# Reshaping a minibinder against a VbhA antitoxin domain

The binder covers a helical face of the target, where hydrophobic side chains lie among acidic ones, along with a neighboring loop. That target is an antitoxin VbhA domain-containing protein from Micrococcales.

Target sequence: MTLDDLLQSYAAGAVDRAQLVDELVRWNYAPQARPADELDDLLVDPPGSFADVEHALRQGLIDDALFDEVADRIEAEATA

Starting minibinder: QEEEEEEEELEIIKKEYEENLEYYSDYLEYYLYLKSSGGSDSEDYEEELEEAKEKYKKLREKRKELKEKLEQQ

In silico complex, binder last:
């Protein structure tokens, strides 16, 4: 199951909000060490990076409260 | 004319929201990258980690303000 599959499942109503948040917090995101200054603009973001969550927010598949809750929990786990 | 000003203000806020979201994602991913690297061996790591953390937190607060403005318009 991909990150995009998870987000689409939520948008379709197959996954509820609490389940989506738990899955996104536990997700093993593909790291992106250099976010800017791509020389090749034909590149596609790797599947499973946090950019997929960002795109879902821009598209309106998730709202800001959900996005912030995920970010808060990721930060809390990183600190623990 | 009043409608024109309101539409222009909304476009500015939306543009700021989208730019803010992009920077937020970049700094959050950078923060996670630094955490996964384990802080090779210097105090520069801790300073960079804290700066990245402060950056994405401030961007998140700004995003919430921008979103509220978009919804109140």
């Amino acid at each position: 199951m991909t990150l995009d599959d998870l987000l689409q499942s939520y948008a379709a109503g197959a996954v509820d909000r609490a389940q989506l948040v738990d899955e996104l917090v536990r997700w093993n995101y593909a790291p992106q060490a250099r976010p800017a200054d791509e020389l090749d603009d034909l590149l596609v973001d790797p599947p499973g990076s946090f950019a997929d969550v960002e795109h879902a927010l821009r598209q309106g598949l998730i709202d800001d409260a959900l996005f912030d809750e995920v970010a808060d929990r990721i930060e809390a786990e990183a600190t623990a | 004319q009043e409608e024109e000003e309101e539409e222009e203000e909304l476009e500015i806020i939306k543009k700021e929201y989208e730019e803010n979201l992009e920077y937020y994602s970049d700094y959050l991913e950078y923060y996670l990258y630094l955490k996964s690297s384990g802080g090779s061996d210097s105090e520069d790591y801790e300073e960079e980690l804290e700066e990245a953390k402060e950056k994405y937190k401030k961007l998140r607060e700004k995003r919430k303000e921008l979103k509220e403005k978009l919804e109140q318009q």

Nothing here is assayed: structures and effects on binding are all a model's predictions.

Initially, the binder's first helix lays L21, Y24, L28 and L32 against a patch that includes target F50, F67 and I74. Its second helix offers lysines and arginines to target D64, D68, D72 and E75. Each round modifies the template, the best design so far, and is judged against it.

## Round 1: S25K

Lysine at this first-helix position ranks level with serine, so the template stands. It keeps serine's contact with target E54, reaches A51 and forms a salt bridge with D45. The gain may be offset elsewhere: binder E22 now lies near the like-charged target E54, and binder L21 leaves target R58.

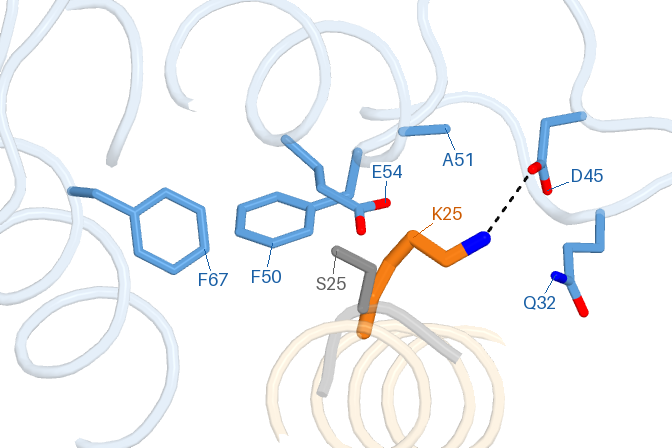
S25K beside target D45, A51 and E54, with the old side chain gray, the new one orange and target residues blue. These views use one predicted model apiece and draw its polar contacts as dashes; a bond that most other predictions lack is treated as absent in the text.

## Round 2: S25A + R63Y

This pair scores above the starting design and becomes the template. Alanine's methyl group rests on target F50 and E54. On the second helix, tyrosine gives up arginine's salt bridges to target D64 and D68 and finds no lasting partner. The binder shifts, and its K53 pairs with target D72. The new seating may explain the gain, but neither substitution can be credited alone.

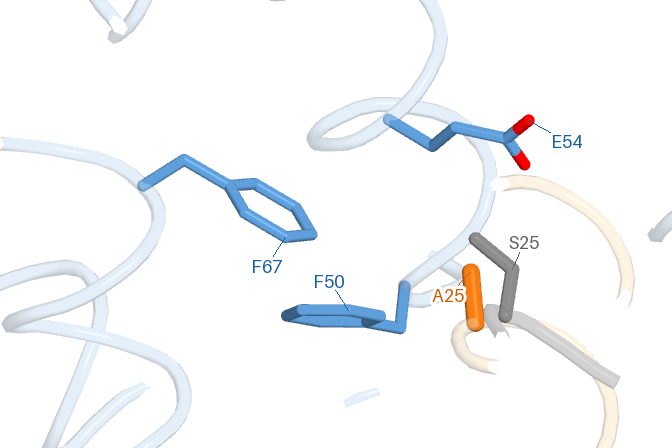
S25A with target F50, E54 and F67.

## Round 3: Y24R + K35Y

These first-helix substitutions rank far lower and are dropped. In the template, binder Y24 lies against target F67 and A71 and hydrogen-bonds to E75, while binder K35 bonds to the backbone of target A78. The variant cannot be placed reliably, so its contacts are unknown. Putting a charge where an aromatic ring covers hydrophobic surface is a plausible cause.

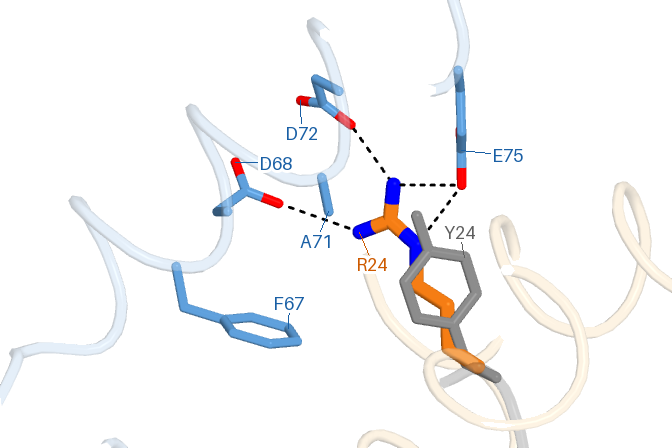
Y24R near target F67, A71 and E75.

## Round 4: E22K + E29Q

Replacing these two first-helix glutamates is computed to be favorable, and both substitutions carry forward. Position 22 trades a salt bridge with target R58 for one with target D45. Glutamine at 29 loses glutamate's hydrogen bonds but sits against target Q32 and F50, and removes a negative charge near D45. Together they probably turn repulsion around that aspartate into attraction.

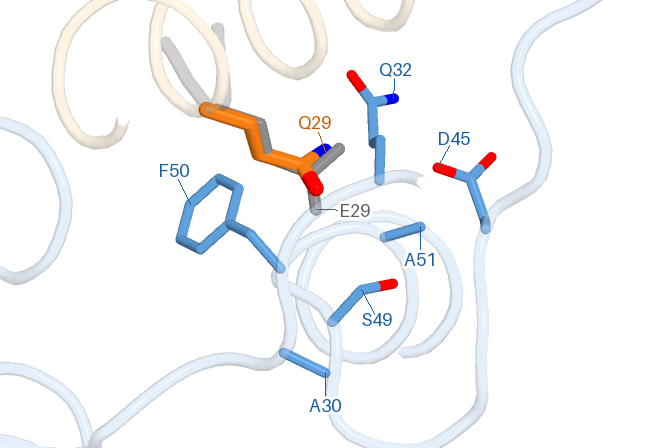
E29Q among target Q32, D45 and F50.

## Round 5: Y33Q + E50Q + Y56F

The trio ranks higher and is adopted. Binder Q33 touches target P31 and bonds to the backbone of Q32, where tyrosine has no stable contact. On the second helix, Q50 replaces a like-charge approach to target E75 with a hydrogen bond. Binder F56, lacking tyrosine's hydroxyl, exchanges a bond to target D68 for packing against F67. Any of these could contribute.

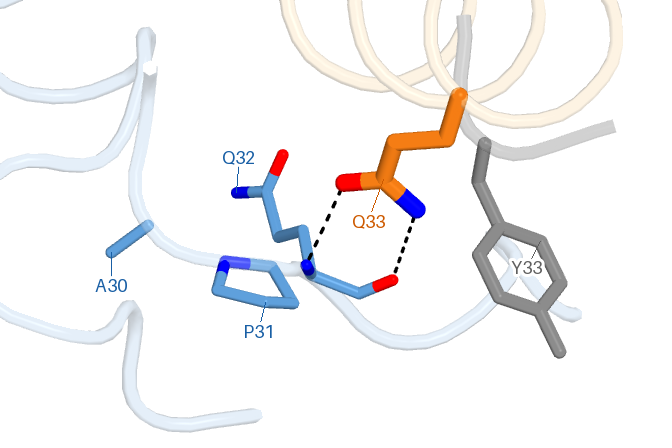
Y33Q beside target A30, P31 and Q32.

## Round 6: L32I

Isoleucine scores about the same as leucine and is not kept. Both isomers reach target I74 from the first helix, suggesting that this contact is insensitive to where the side chain branches.

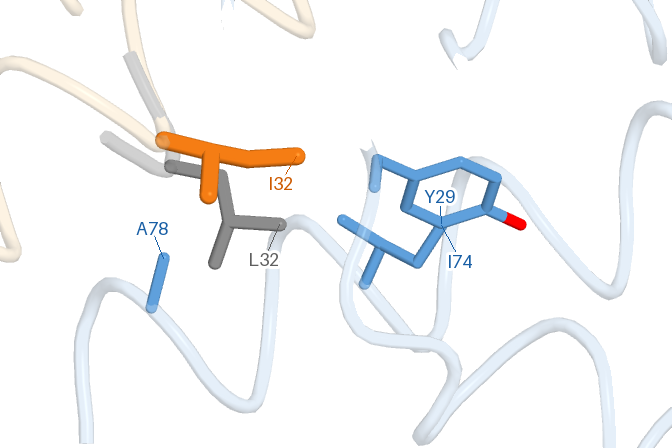
L32I with target Y29, I74 and A78.

## Round 7: Q29Y + K35V + R60L

This combination scores far below the template and is discarded. The new tyrosine spreads onto target Y29 and P31 but loses glutamine's hydrogen bond to the F50 backbone. The short valine only grazes target A78, on which lysine rests. Leucine cannot replace the salt bridges from binder R60 to target D64 and D68. Extra loop packing apparently fails to repay these losses.

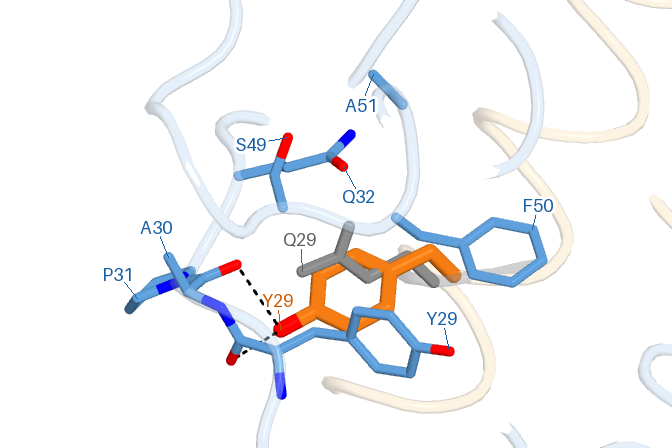
Q29Y among target Y29, P31, Q32 and F50.

## Round 8: L21V + K53R + F56N

Together these are computed to be unfavorable, leaving the template unchanged. Binder L21 spans target E54, L57, R58 and F67, whereas the smaller valine reaches only F67. Polar asparagine at 56 loses the ring's contact with target F67. Since arginine at 53 preserves the salt bridges to target D72 and E75, reduced packing is the likelier cause.

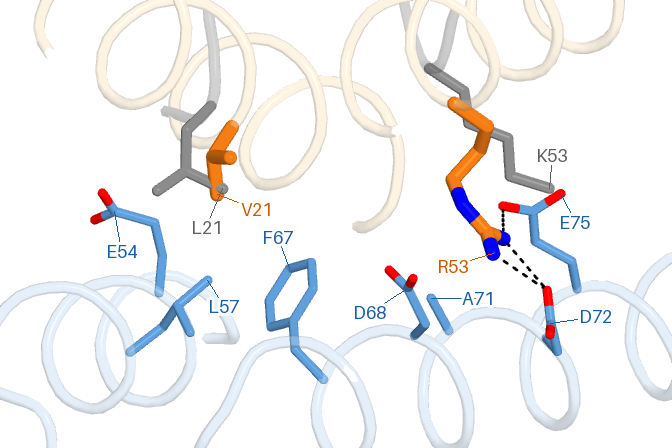
L21V and K53R with target L57, F67, D72 and E75.

## Round 9: K22L + L28M + K53Y

The variant ranks lower and is set aside. Leucine at 22 forfeits the salt bridge to target D45. Methionine at 28 holds target F50 and I74 but releases A71 and E75. Tyrosine at 53 offers packing and hydrogen bonds in place of salt bridges to target D72 and E75. Removing two positive charges from this acidic interface probably costs more than the ring returns.

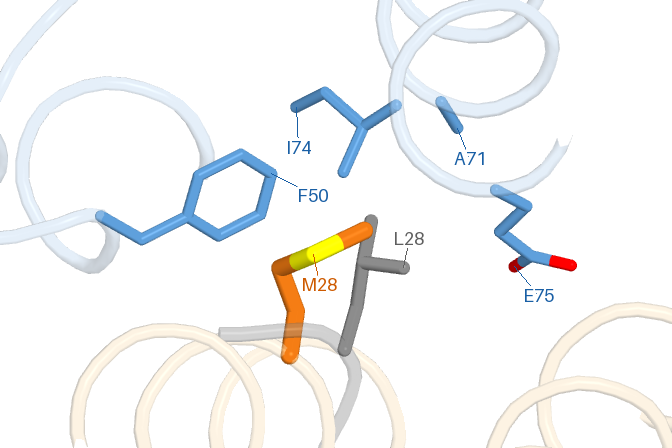
L28M amid target F50, A71, I74 and E75.

## Round 10: L21W + D26N

This first-helix pair is computed to be strongly unfavorable and is not retained. Tryptophan reaches target F50 but loses L57 and R58, while asparagine gives up aspartate's hydrogen bond to target Q32. The binder moves, separating its K22 from target D45 and its Y24 from target F67 and A71. The bulky indole may not fit leucine's space.

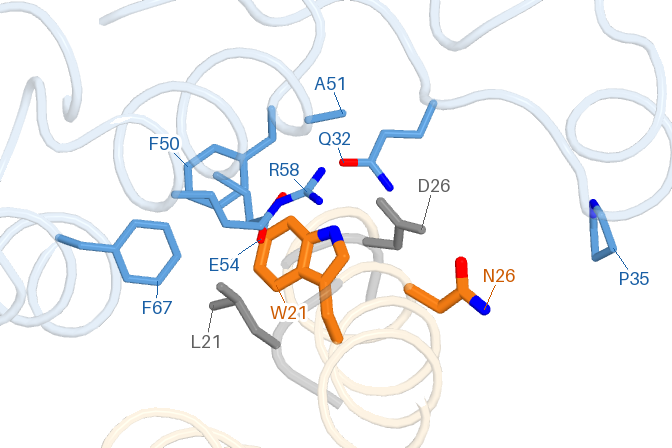
L21W and D26N with target Q32, F50, E54 and F67.

## Round 11: E16R + D26N + D44E

The three substitutions score above the template and all carry forward. Binder N26 now lies against target P35 and L43, losing the bond to Q32 but also the negative charge near D45. Binder positions 16 and 44 have no persistent target contact before or after, though R16 could help through longer-range electrostatics. D26N is tolerated here, which points toward tryptophan as the problem in round 10.

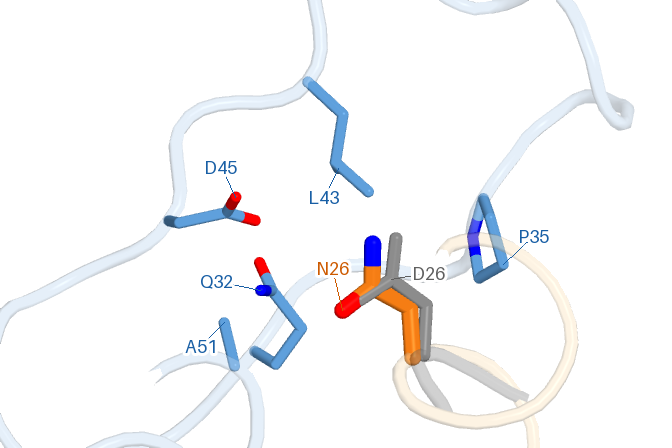
D26N near target P35, L43 and D45.

## Round 12: E46Y

Tyrosine at this second-helix position ranks higher and joins the template. The original glutamate sits close to target E75, whereas the neutral ring just brushes E75 and T79. Binder Y31 also gains a hydrogen bond to target T79. With so little direct packing, relief of repulsion is the likely benefit of this single substitution.

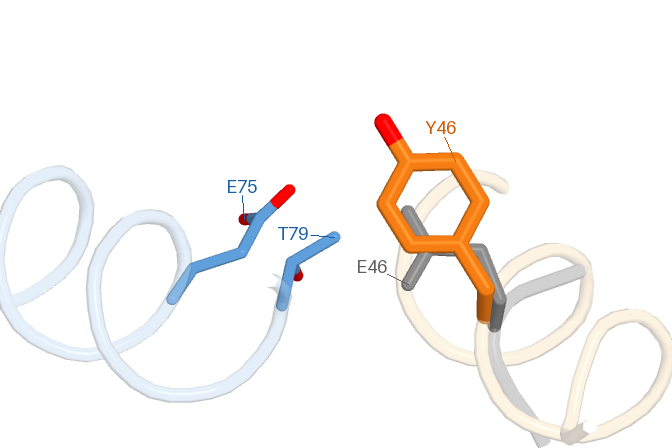
E46Y beside target E75 and T79.

## Round 13: E18L + E19S

These first-helix substitutions leave the ranking essentially unchanged, so both glutamates stay. Leucine still leans on target R58 without the salt bridge, and serine leaves target L39 for a faint contact with E38. Removing acids evidently does not always help, perhaps because neither of these closely faces a like charge.

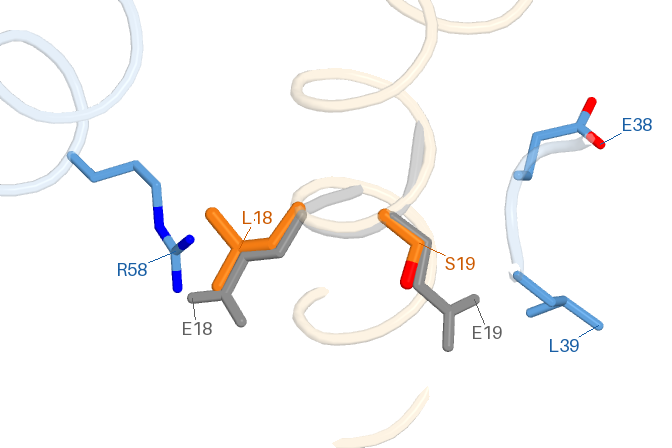
E18L and E19S with target E38, L39 and R58.

## Round 14: Q1S + Y27M + L32E + E54K

This set is computed to be favorable and becomes the template. Methionine at 27 inherits tyrosine's contact with target P35. Glutamate at 32 keeps target I74 and adds A78, presumably through its methylene groups. Binder positions 1 and 54 remain without stable contacts, while binder Y46 gains a hydrogen bond to target E75. These modest changes do not clearly explain the gain.

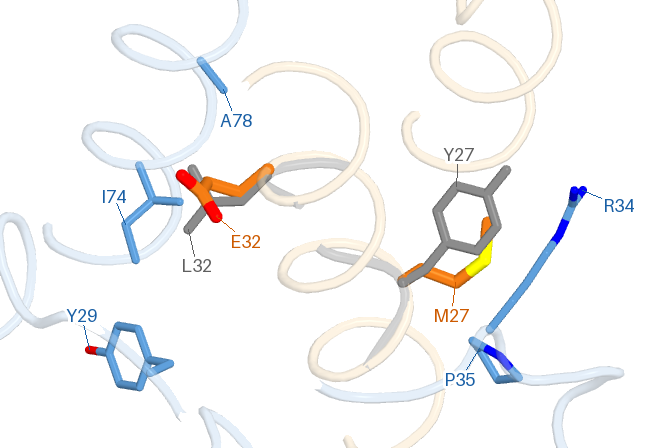
L32E and Y27M near target P35, I74 and A78.

## Round 15: Y23R + E32V

The pair scores on a par with the template and is not adopted. Binder Y23, on the first helix, covers target loop residues P35, D37 and E38. Arginine instead bonds to the D37 backbone and touches L39. Valine only skims target I74 and A78. New loop contacts may balance the loss of salt bridges to target R34 and E38.

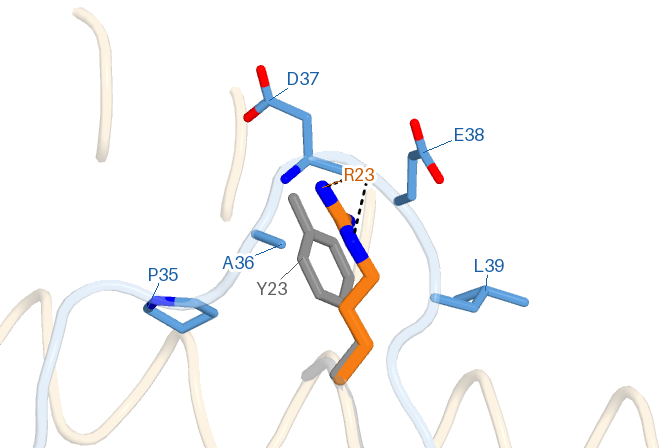
Y23R along target P35, D37, E38 and L39.

## Round 16: N20A + Y23R + N26R

This first-helix trio ranks about the same, and the template is retained. Alanine loses a marginal contact with target E38. Binder R23 forms salt bridges with target D37 and D40, and binder R26 adds one with target D45. However, binder K22 loses its own bridge to that aspartate, so the new pairings may partly just replace existing ones.

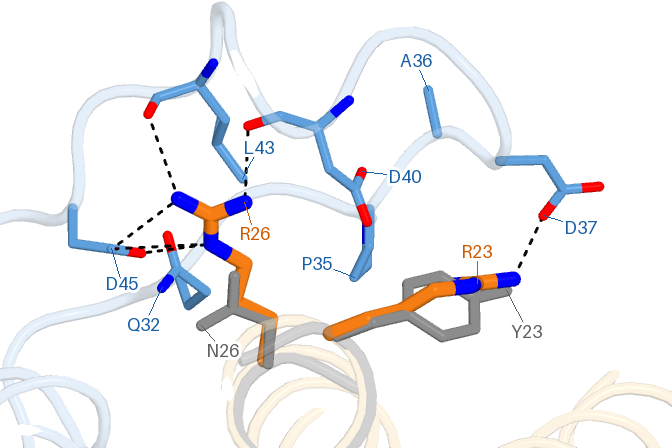
N26R and Y23R with target D37, D40, L43 and D45.

## The resulting design

The round 14 design is the overall best, ranking far higher than the start with a confidently predicted interface.

Final sequence: SEEEEEEEELEIIKKRYEENLKYYANMLQYYEQLKSSGGSDSEEYYEELQEAKKKFKKLREKYKELKEKLEQQ

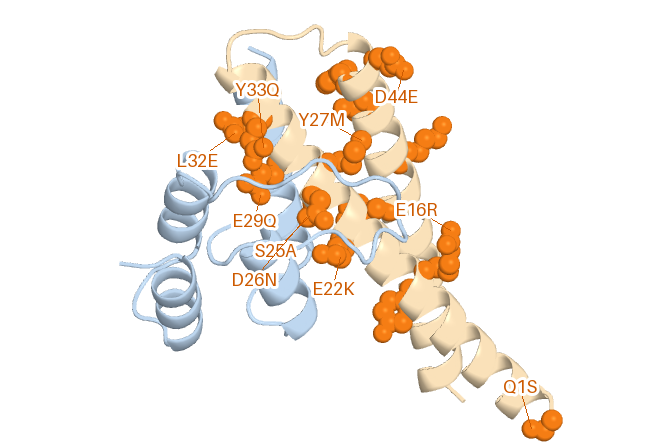
The final complex, with the target pale blue, the binder pale orange and side chains that differ from the start as orange spheres.

## What this target wants

The predictions favor a closely fitted hydrophobic center: binder L21, Y24 and F56 on target F67, and binder A25 and L28 on target F50. Variants that resize position 21 or put a charge at 24 score below their templates, although always alongside other substitutions. Binder position 32 is more permissive.

Around that center, they favor positive side chains opposite acids: binder K22 with target D45, binder K53 with target D72 and E75, and binder R60 with target D64 and D68. Additional salt bridges bring no automatic gain in predicted binding.

Finally, they favor neutral hydrogen-bonding side chains at binder positions 26, 29, 46 and 50, here asparagine, glutamine, tyrosine and glutamine. Avoid carboxylates at these positions, where they face target D45 or E75.